# Binding the tryptophan synthase alpha chain: lessons from a minibinder

The starting design was a helical, 79-residue minibinder against the tryptophan synthase alpha chain of *Buchnera aphidicola*. Both the structures and the binding changes were computed predictions, not laboratory measurements.

Target sequence: MKSRYKILFKKLSSKKEYCFIPFVVLGDPSMDVSLELINILIKSGADALELGIPFSDPISDGIIIQKAHDRALKNNVTVKQFFGAIQNIRCKYPTIPIGILTYANLILYHKLKYFYSCCSSYGVDSVLIADVPIEESYLFKKIANMYKVLSVFACPPDANADLVKKIADNSQGYVYLVSRPGVTGIQKIYSNRLLVQTIKKLKKYQSCPIIQGFGINKPMQVKDILKTGIQGIVCGSCIVKIIEDNIYDVENMLIKMKKQVIRFKTETKNIFT

Starting binder: PDWRAALRRFLRRNRGLPPRNALRQFSLFAIRYLLRQQNRGIDDPAADRAFLRGVQRELGRRYGRRLARRFFRQMGVVF

This is the structural model for those sequences.
């Protein structure tokens, strides 16, 4: 059976479109609002979802996302409620790829086999473990494979050739290419050259489609980012900031979320590379 | 216990570890131990807590209480 990611990327390629993946922390600002937001994300043009599980020390995330974890933790979301919400999404949207972006200790706390069995049973397509480098990932990947859950790996923008080859050979579904946030002026030009070199190596090694995350704040950036030769983008902070800015006005939050997703998705269409 | 010997070996091999890398390396060491226990089917929460406290104490002794507290928060996750 083809994965939902393979079906998605084949469809996008035939339409000459690029992939747009919003990221949210499930349960931010509450479980009910989070599910409404996810419905809006999908209906407004999200091609796939990346979902964070609320976590107490999300050290790989920037401050906007860290605050999202804090808000979600106040709701005391259980693992049952998290996977119940996934099942709700999967029942409504049987074909959308759903990835989890999480931390090793959360998986270990719930026990490795139990966690991946839930992913399989409730329709999670992939897991990215933010704080585990690929060299330490063997057992996670082994158990994920037993339950037919894809392992997605992050590729640093300055990875050496050996690391890039490992990531290309082992990442399933897609490759999460990390961009360095906060780069300005001359450093931005140099950083773009490193990204392009890493993208070329990933393609040379026949990786899964390349999806860039971090450093994507505005829809107008999307065209330039896609020119580097990647197949799509993941947007976290710019999506989550809308939740933070509208936390006391859910109706306005949903309206602004719809508008932002449409803007991002429009930029991923009708681009020739 | 197996973890005390493993911790001693880890500490010997990482004597020159810079402070900026310490939290990450101690956290990865702790993750590897917990992974191994689950792969072996060992479910001993008291032993796991003792191990994590041992790692926390050694991190604190070498690098200070601030990093030790951060390690504790990372490894004390509830969901």

The binder's helix 2 laid Leu28, Ile31, Leu34 and Leu35 across a hydrophobic patch formed by target Ala104, Leu108, Leu112, Pro133, Leu139 and Phe140. Binder Arg32 and Asp43 made salt bridges with target Glu136 and Lys111, respectively, and binder Gln38 hydrogen-bonded to the target backbone. Helix 4 and the tail met target Phe55, Asp57, Asn105 and Tyr109.

Each trial modified the baseline, meaning the best design so far. Substitutions always refer to the binder.

## 1. Arg36Gln and Gln74Arg

Arg36Gln with Gln74Arg was predicted to be beneficial, and both were kept. Position 36 had no stable contact before or after. Arg74 preserved the glutamine's contacts while adding packing against target Ile59 and a salt bridge to target Asp57. That charge pairing plausibly helped, although the substitutions were not separated.

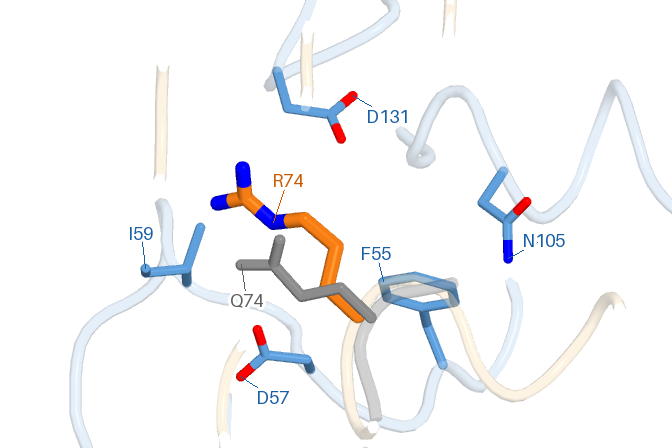
Gln74Arg near target Asp57, Ile59 and Asn105, with the old side chain gray, the new one orange and target residues blue. Dashes in these pictures mark polar contacts in a single prediction; the text follows the consensus of the predictions, so the two can differ.

## 2. Leu34Tyr and Arg70Gly

After Leu34Tyr and Arg70Gly, modelled binding fell far below the baseline. Leu34 had rested on target Leu108, and Arg70 had paired with target Asp57. The variant could not be placed reliably, so crowding by tyrosine, a lost salt bridge and a helix loosened by glycine remained only possibilities.

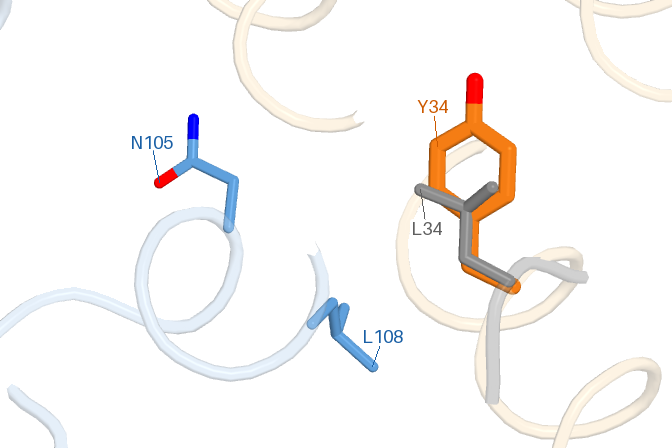
Leu34Tyr beside target Asn105 and Leu108.

## 3. Asn39Asp

Asn39Asp left expected binding on par with the baseline and was not kept. Both side chains, which are similar in shape, leaned on target Leu139, and the new charge found no steady partner.

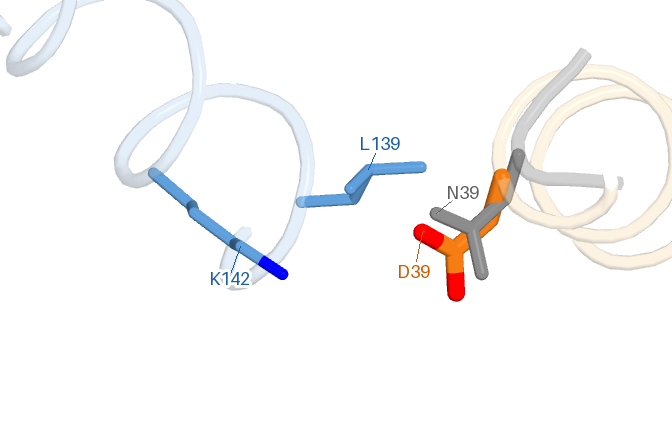
Asn39Asp with target Leu139 and Lys142.

## 4. Ile31Asn and Arg70Phe

The computed verdict on Ile31Asn with Arg70Phe was strongly detrimental. Ile31 had nestled against target Ala104, Leu108 and Phe140, while Arg70 had bridged to target Asp57. No trustworthy arrangement emerged. A polar amide in a greasy patch, the loss of a charge pair, or both could have been responsible.

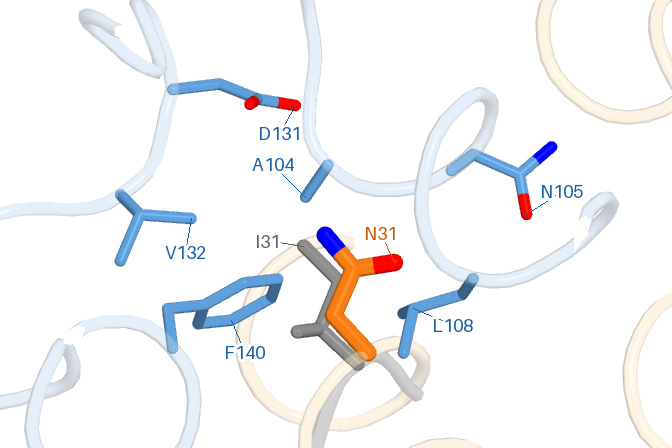
Ile31Asn among target Ala104, Leu108 and Phe140.

## 5. Pro1Gly

Per the model, Pro1Gly moved binding neither up nor down, and the baseline stood. Neither residue engaged the target consistently from the binder's amino terminus.

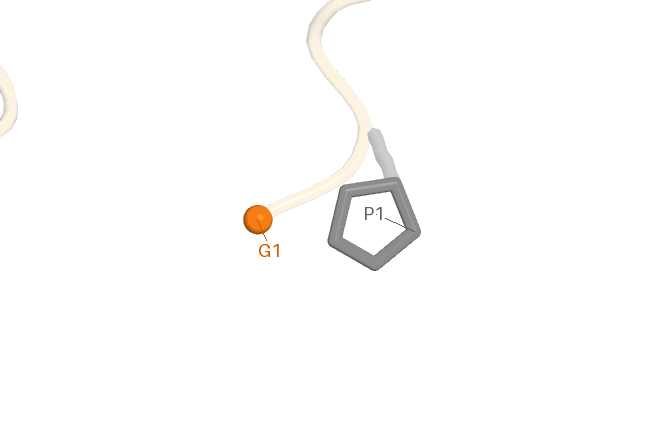
Pro1Gly, with the old binder laid onto the new pose and no target residue close enough to draw.

## 6. Leu35Ala

Leu35Ala made the binder superior in predicted binding and entered the baseline. Leucine had touched target Leu108, Leu112, Leu139 and Phe140, whereas alanine reached only Leu139 and Phe140. However, binder Leu28 gained contact with target Glu136, and binder Gln36 with target Leu139. A smaller side chain may have let helix 2 settle more favorably as a whole.

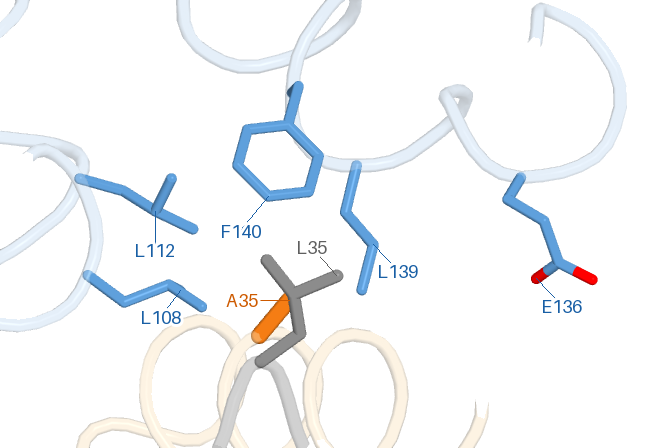
Leu35Ala facing target Leu108, Leu112, Leu139 and Phe140.

## 7. Phe79Pro

Phe79Pro was predicted to be inconsequential and was set aside. The terminal phenylalanine had lain against target Leu108 and Tyr109, while proline held no lasting contact. The ring's packing was apparently dispensable.

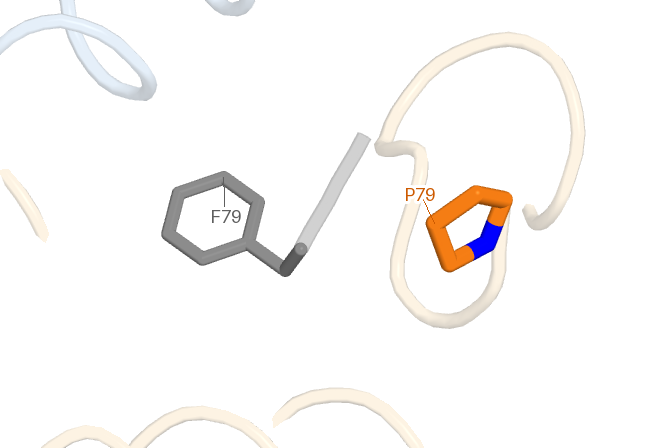
Phe79Pro, with the old binder superimposed on the new pose and no target residue within drawing range.

## 8. Arg24Met, Arg70Met and Arg73Tyr

With Arg24Met, Arg70Met and Arg73Tyr, modelled binding dropped sharply. Arg24 had only grazed target Pro133, Arg70 target Asp57, and Arg73 target Ser56 and Asp57. The variant had no dependable placement. Such faint contacts explained little, although removing positive charge near Asp57 may have mattered.

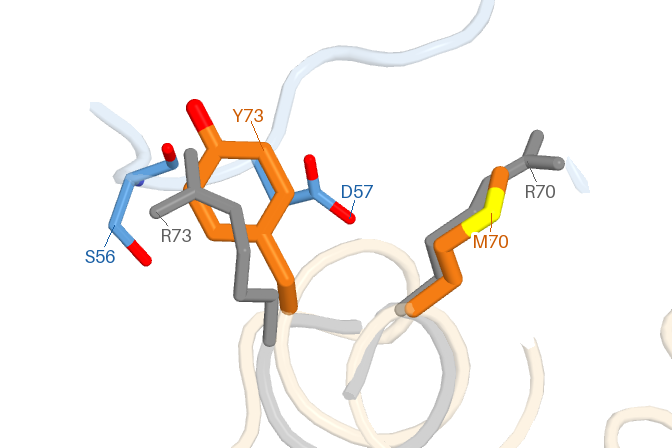
Arg73Tyr and Arg70Met near target Ser56 and Asp57, with the variant laid onto the earlier design's pose.

## 9. Leu52Lys and Phe79Pro

Leu52Lys with Phe79Pro was expected to bind better than the baseline, and both were carried forward. On helix 3, Leu52 had lacked a stable contact, but lysine hydrogen-bonded to target Asn105. Position 79 traded target Leu108 and Tyr109 for target Leu73. Because Phe79Pro alone had been neutral on the same baseline, the gain pointed to the lysine, at least alongside proline.

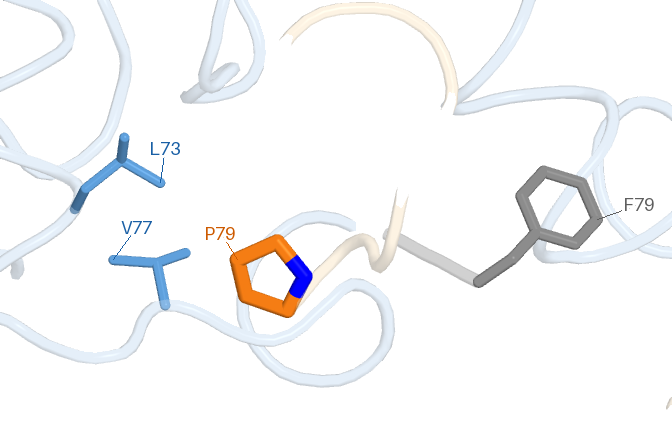
Phe79Pro near target Leu73 and Val77, with the old binder laid onto the new pose.

## 10. Ala35Arg and Val78Gln

The prediction for Ala35Arg with Val78Gln was severely detrimental. Ala35 had faced target Leu139 and Phe140, and Val78 had touched target Asn105, Leu106 and Tyr109. The variant's position was too uncertain to read contacts from, but both substitutions put larger, polar groups at mostly nonpolar sites, a likely mismatch.

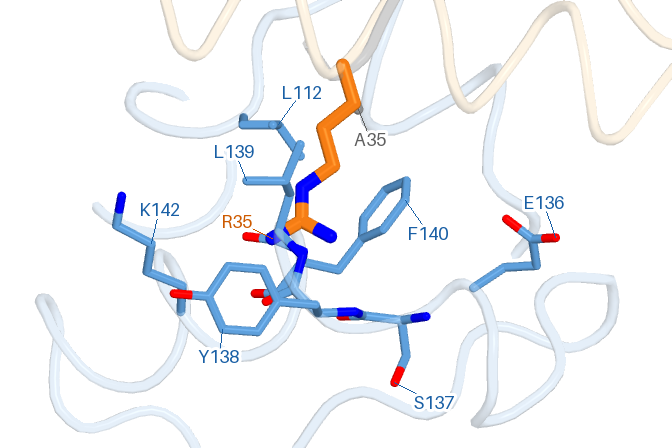
Ala35Arg near target Leu139 and Phe140, with the variant superimposed on the earlier design's pose.

## 11. Asp2Ala, Asn39Asp and Phe72His

Computed binding moved upward after Asp2Ala, Asn39Asp and Phe72His, and all three joined the baseline. Positions 2 and 72 had no persistent target contact in either form. Position 39 stayed on target Leu139, and its hydrogen bond to target Lys142 became a salt bridge. Binder Val77 gained a backbone hydrogen bond to target Asn105, and binder Pro79 left target Leu73 and gained target Tyr109.

The salt bridge was an attractive explanation, but Asn39Asp alone had been neutral on an earlier baseline, so no single substitution could take the credit.

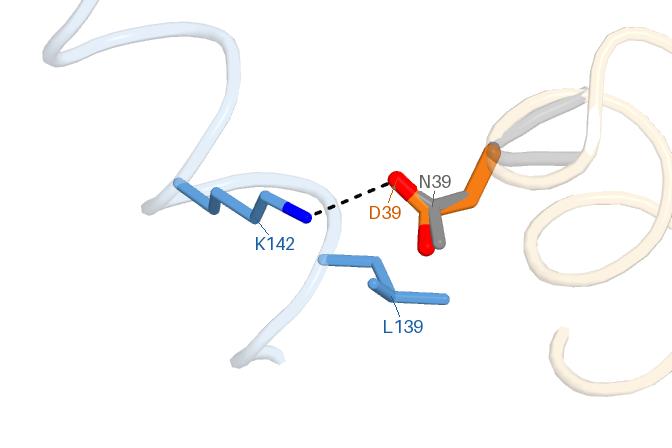
Asn39Asp beside target Leu139 and Lys142.

## 12. Leu34Val and Arg74Lys

Leu34Val with Arg74Lys made the binder inferior in predicted binding. Valine still reached target Leu108. Lysine formed a salt bridge with target Asp131 instead of Asp57 and lost target Ile59. Other losses included the bridge from binder Asp48 to target Lys111. Conservative substitutions thus rearranged the interface, though neither was tested alone.

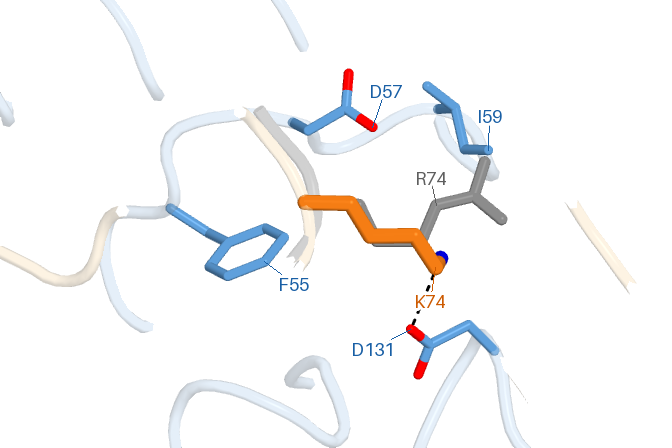
Arg74Lys among target Asp57, Ile59 and Asp131.

## 13. Ile31Trp

The model judged Ile31Trp detrimental. Tryptophan kept target Ala104 and Leu108 but exchanged target Val132 and Phe140 for Asp131. The tail gained contacts, yet binder Leu34 lost target Leu108 and binder Lys52 lost target Asn105. The bulky ring probably fitted the patch less well and shifted the binder.

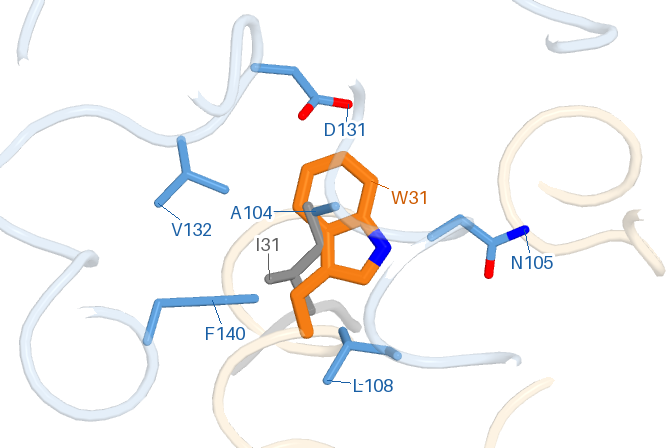
Ile31Trp with target Ala104, Leu108, Asp131, Val132 and Phe140.

## 14. Ala35Trp and Pro79Ile

Predicted binding fell steeply after Ala35Trp and Pro79Ile. Position 35 still touched target Leu139. Ile79 kept target Leu106, lost target Tyr109 and made a backbone hydrogen bond to target His110. Binder Gln36 and Gln38 lost their packing against target Leu139 and Leu112, respectively, suggesting that tryptophan wedged helix 2 outward, though the tail substitution may also have contributed.

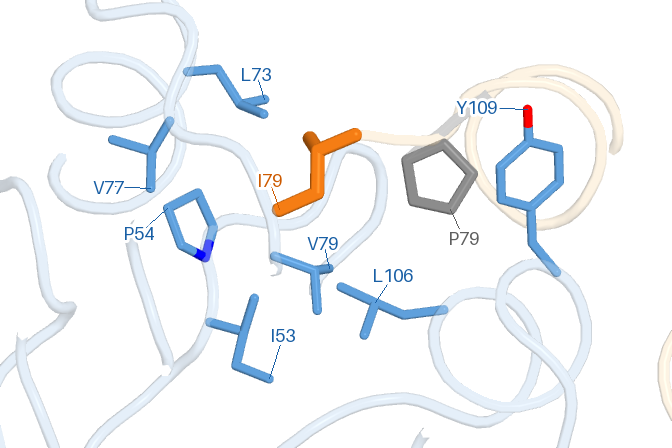
Pro79Ile near target Leu73, Leu106 and Tyr109.

## 15. Leu28Ile, Arg73Phe and Val77Thr

Leu28Ile, Arg73Phe and Val77Thr left expected binding far inferior to the baseline. Ile28 retained target Pro133 and Glu136, and Thr77 hydrogen-bonded to target Ser56, where valine had packed. Phe73 kept a backbone hydrogen bond to that serine but lost arginine's other bond to it, along with the packing and salt bridge at target Asp57. Losing that charge pair was a plausible cause, but it was not isolated.

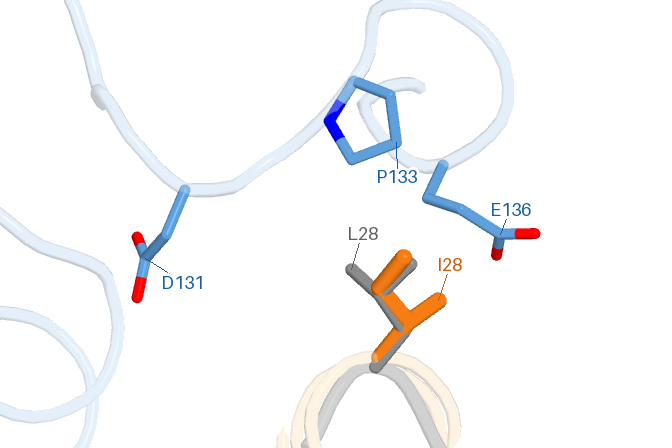
Leu28Ile beside target Pro133 and Glu136.

## 16. Leu28His and Lys52Gln

Leu28His with Lys52Gln was computed to be highly detrimental. Histidine stayed against target Pro133 and Glu136, while the shorter glutamine only brushed target Asn105, without lysine's hydrogen bond. Binder Ile31, Val77 and Pro79 also lost contacts with target Val132, Asn105 and Leu106, respectively. Either substitution could have caused this wider loosening.

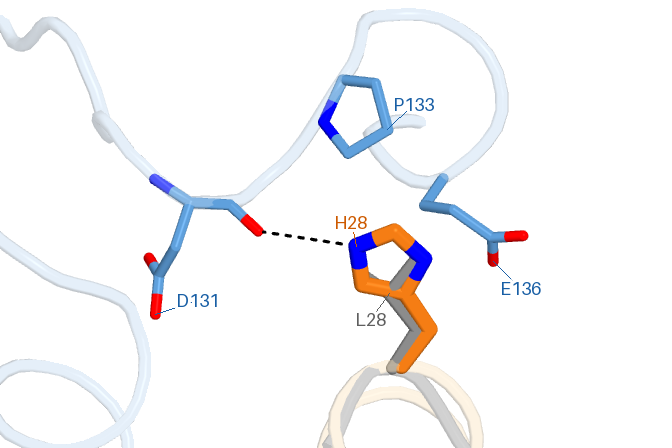
Leu28His beside target Pro133 and Glu136.

## The best design and what the target wants

The best design came from trial 11 and ranked far above the start in predicted binding, with a confidently modelled interface. It carried Asp2Ala, Leu35Ala, Arg36Gln, Asn39Asp, Leu52Lys, Phe72His, Gln74Arg and Phe79Pro.

Final binder: PAWRAALRRFLRRNRGLPPRNALRQFSLFAIRYLAQQQDRGIDDPAADRAFKRGVQRELGRRYGRRLARRFHRRMGVVP

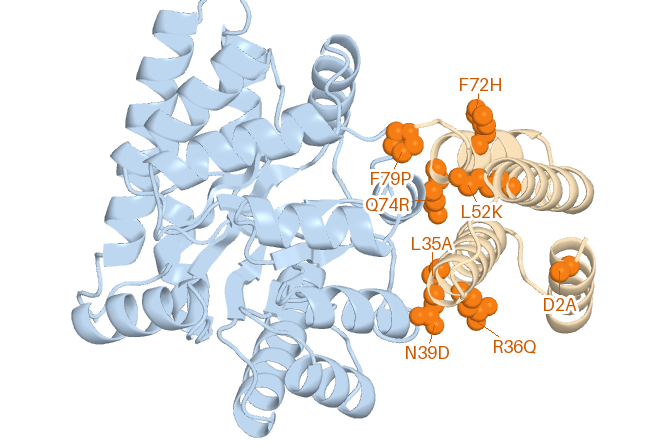
The final complex, with the target pale blue, the binder pale orange and side chains that differ from the start as orange spheres.

On helix 2, the predictions favored moderately sized aliphatic side chains against the target's hydrophobic patch: binder Leu28, Ile31 and Leu34, with a small alanine at 35. Single substitutions supported the choices at 31 and 35 most directly.

Around that patch, they favored complementary charges. Binder Arg70, Arg73 and Arg74 surrounded target Asp57, binder Arg32 met target Glu136, binder Asp39 met target Lys142, and binder Asp43 and Asp48 met target Lys111. Hydrogen bonds joined binder Gln38 to the target backbone, and binder Lys52 and the binder backbone at 74, 75 and 77 to target Asn105. Binder Val78 and Pro79 supplied nonpolar contact with target Tyr109.

The predictions argued against bulk at binder positions 31 and 35. Less certainly, because the evidence came from combined substitutions, they also disfavored polar residues at 28, 31 or 78 and the replacement of Lys52 or the arginines facing target Asp57.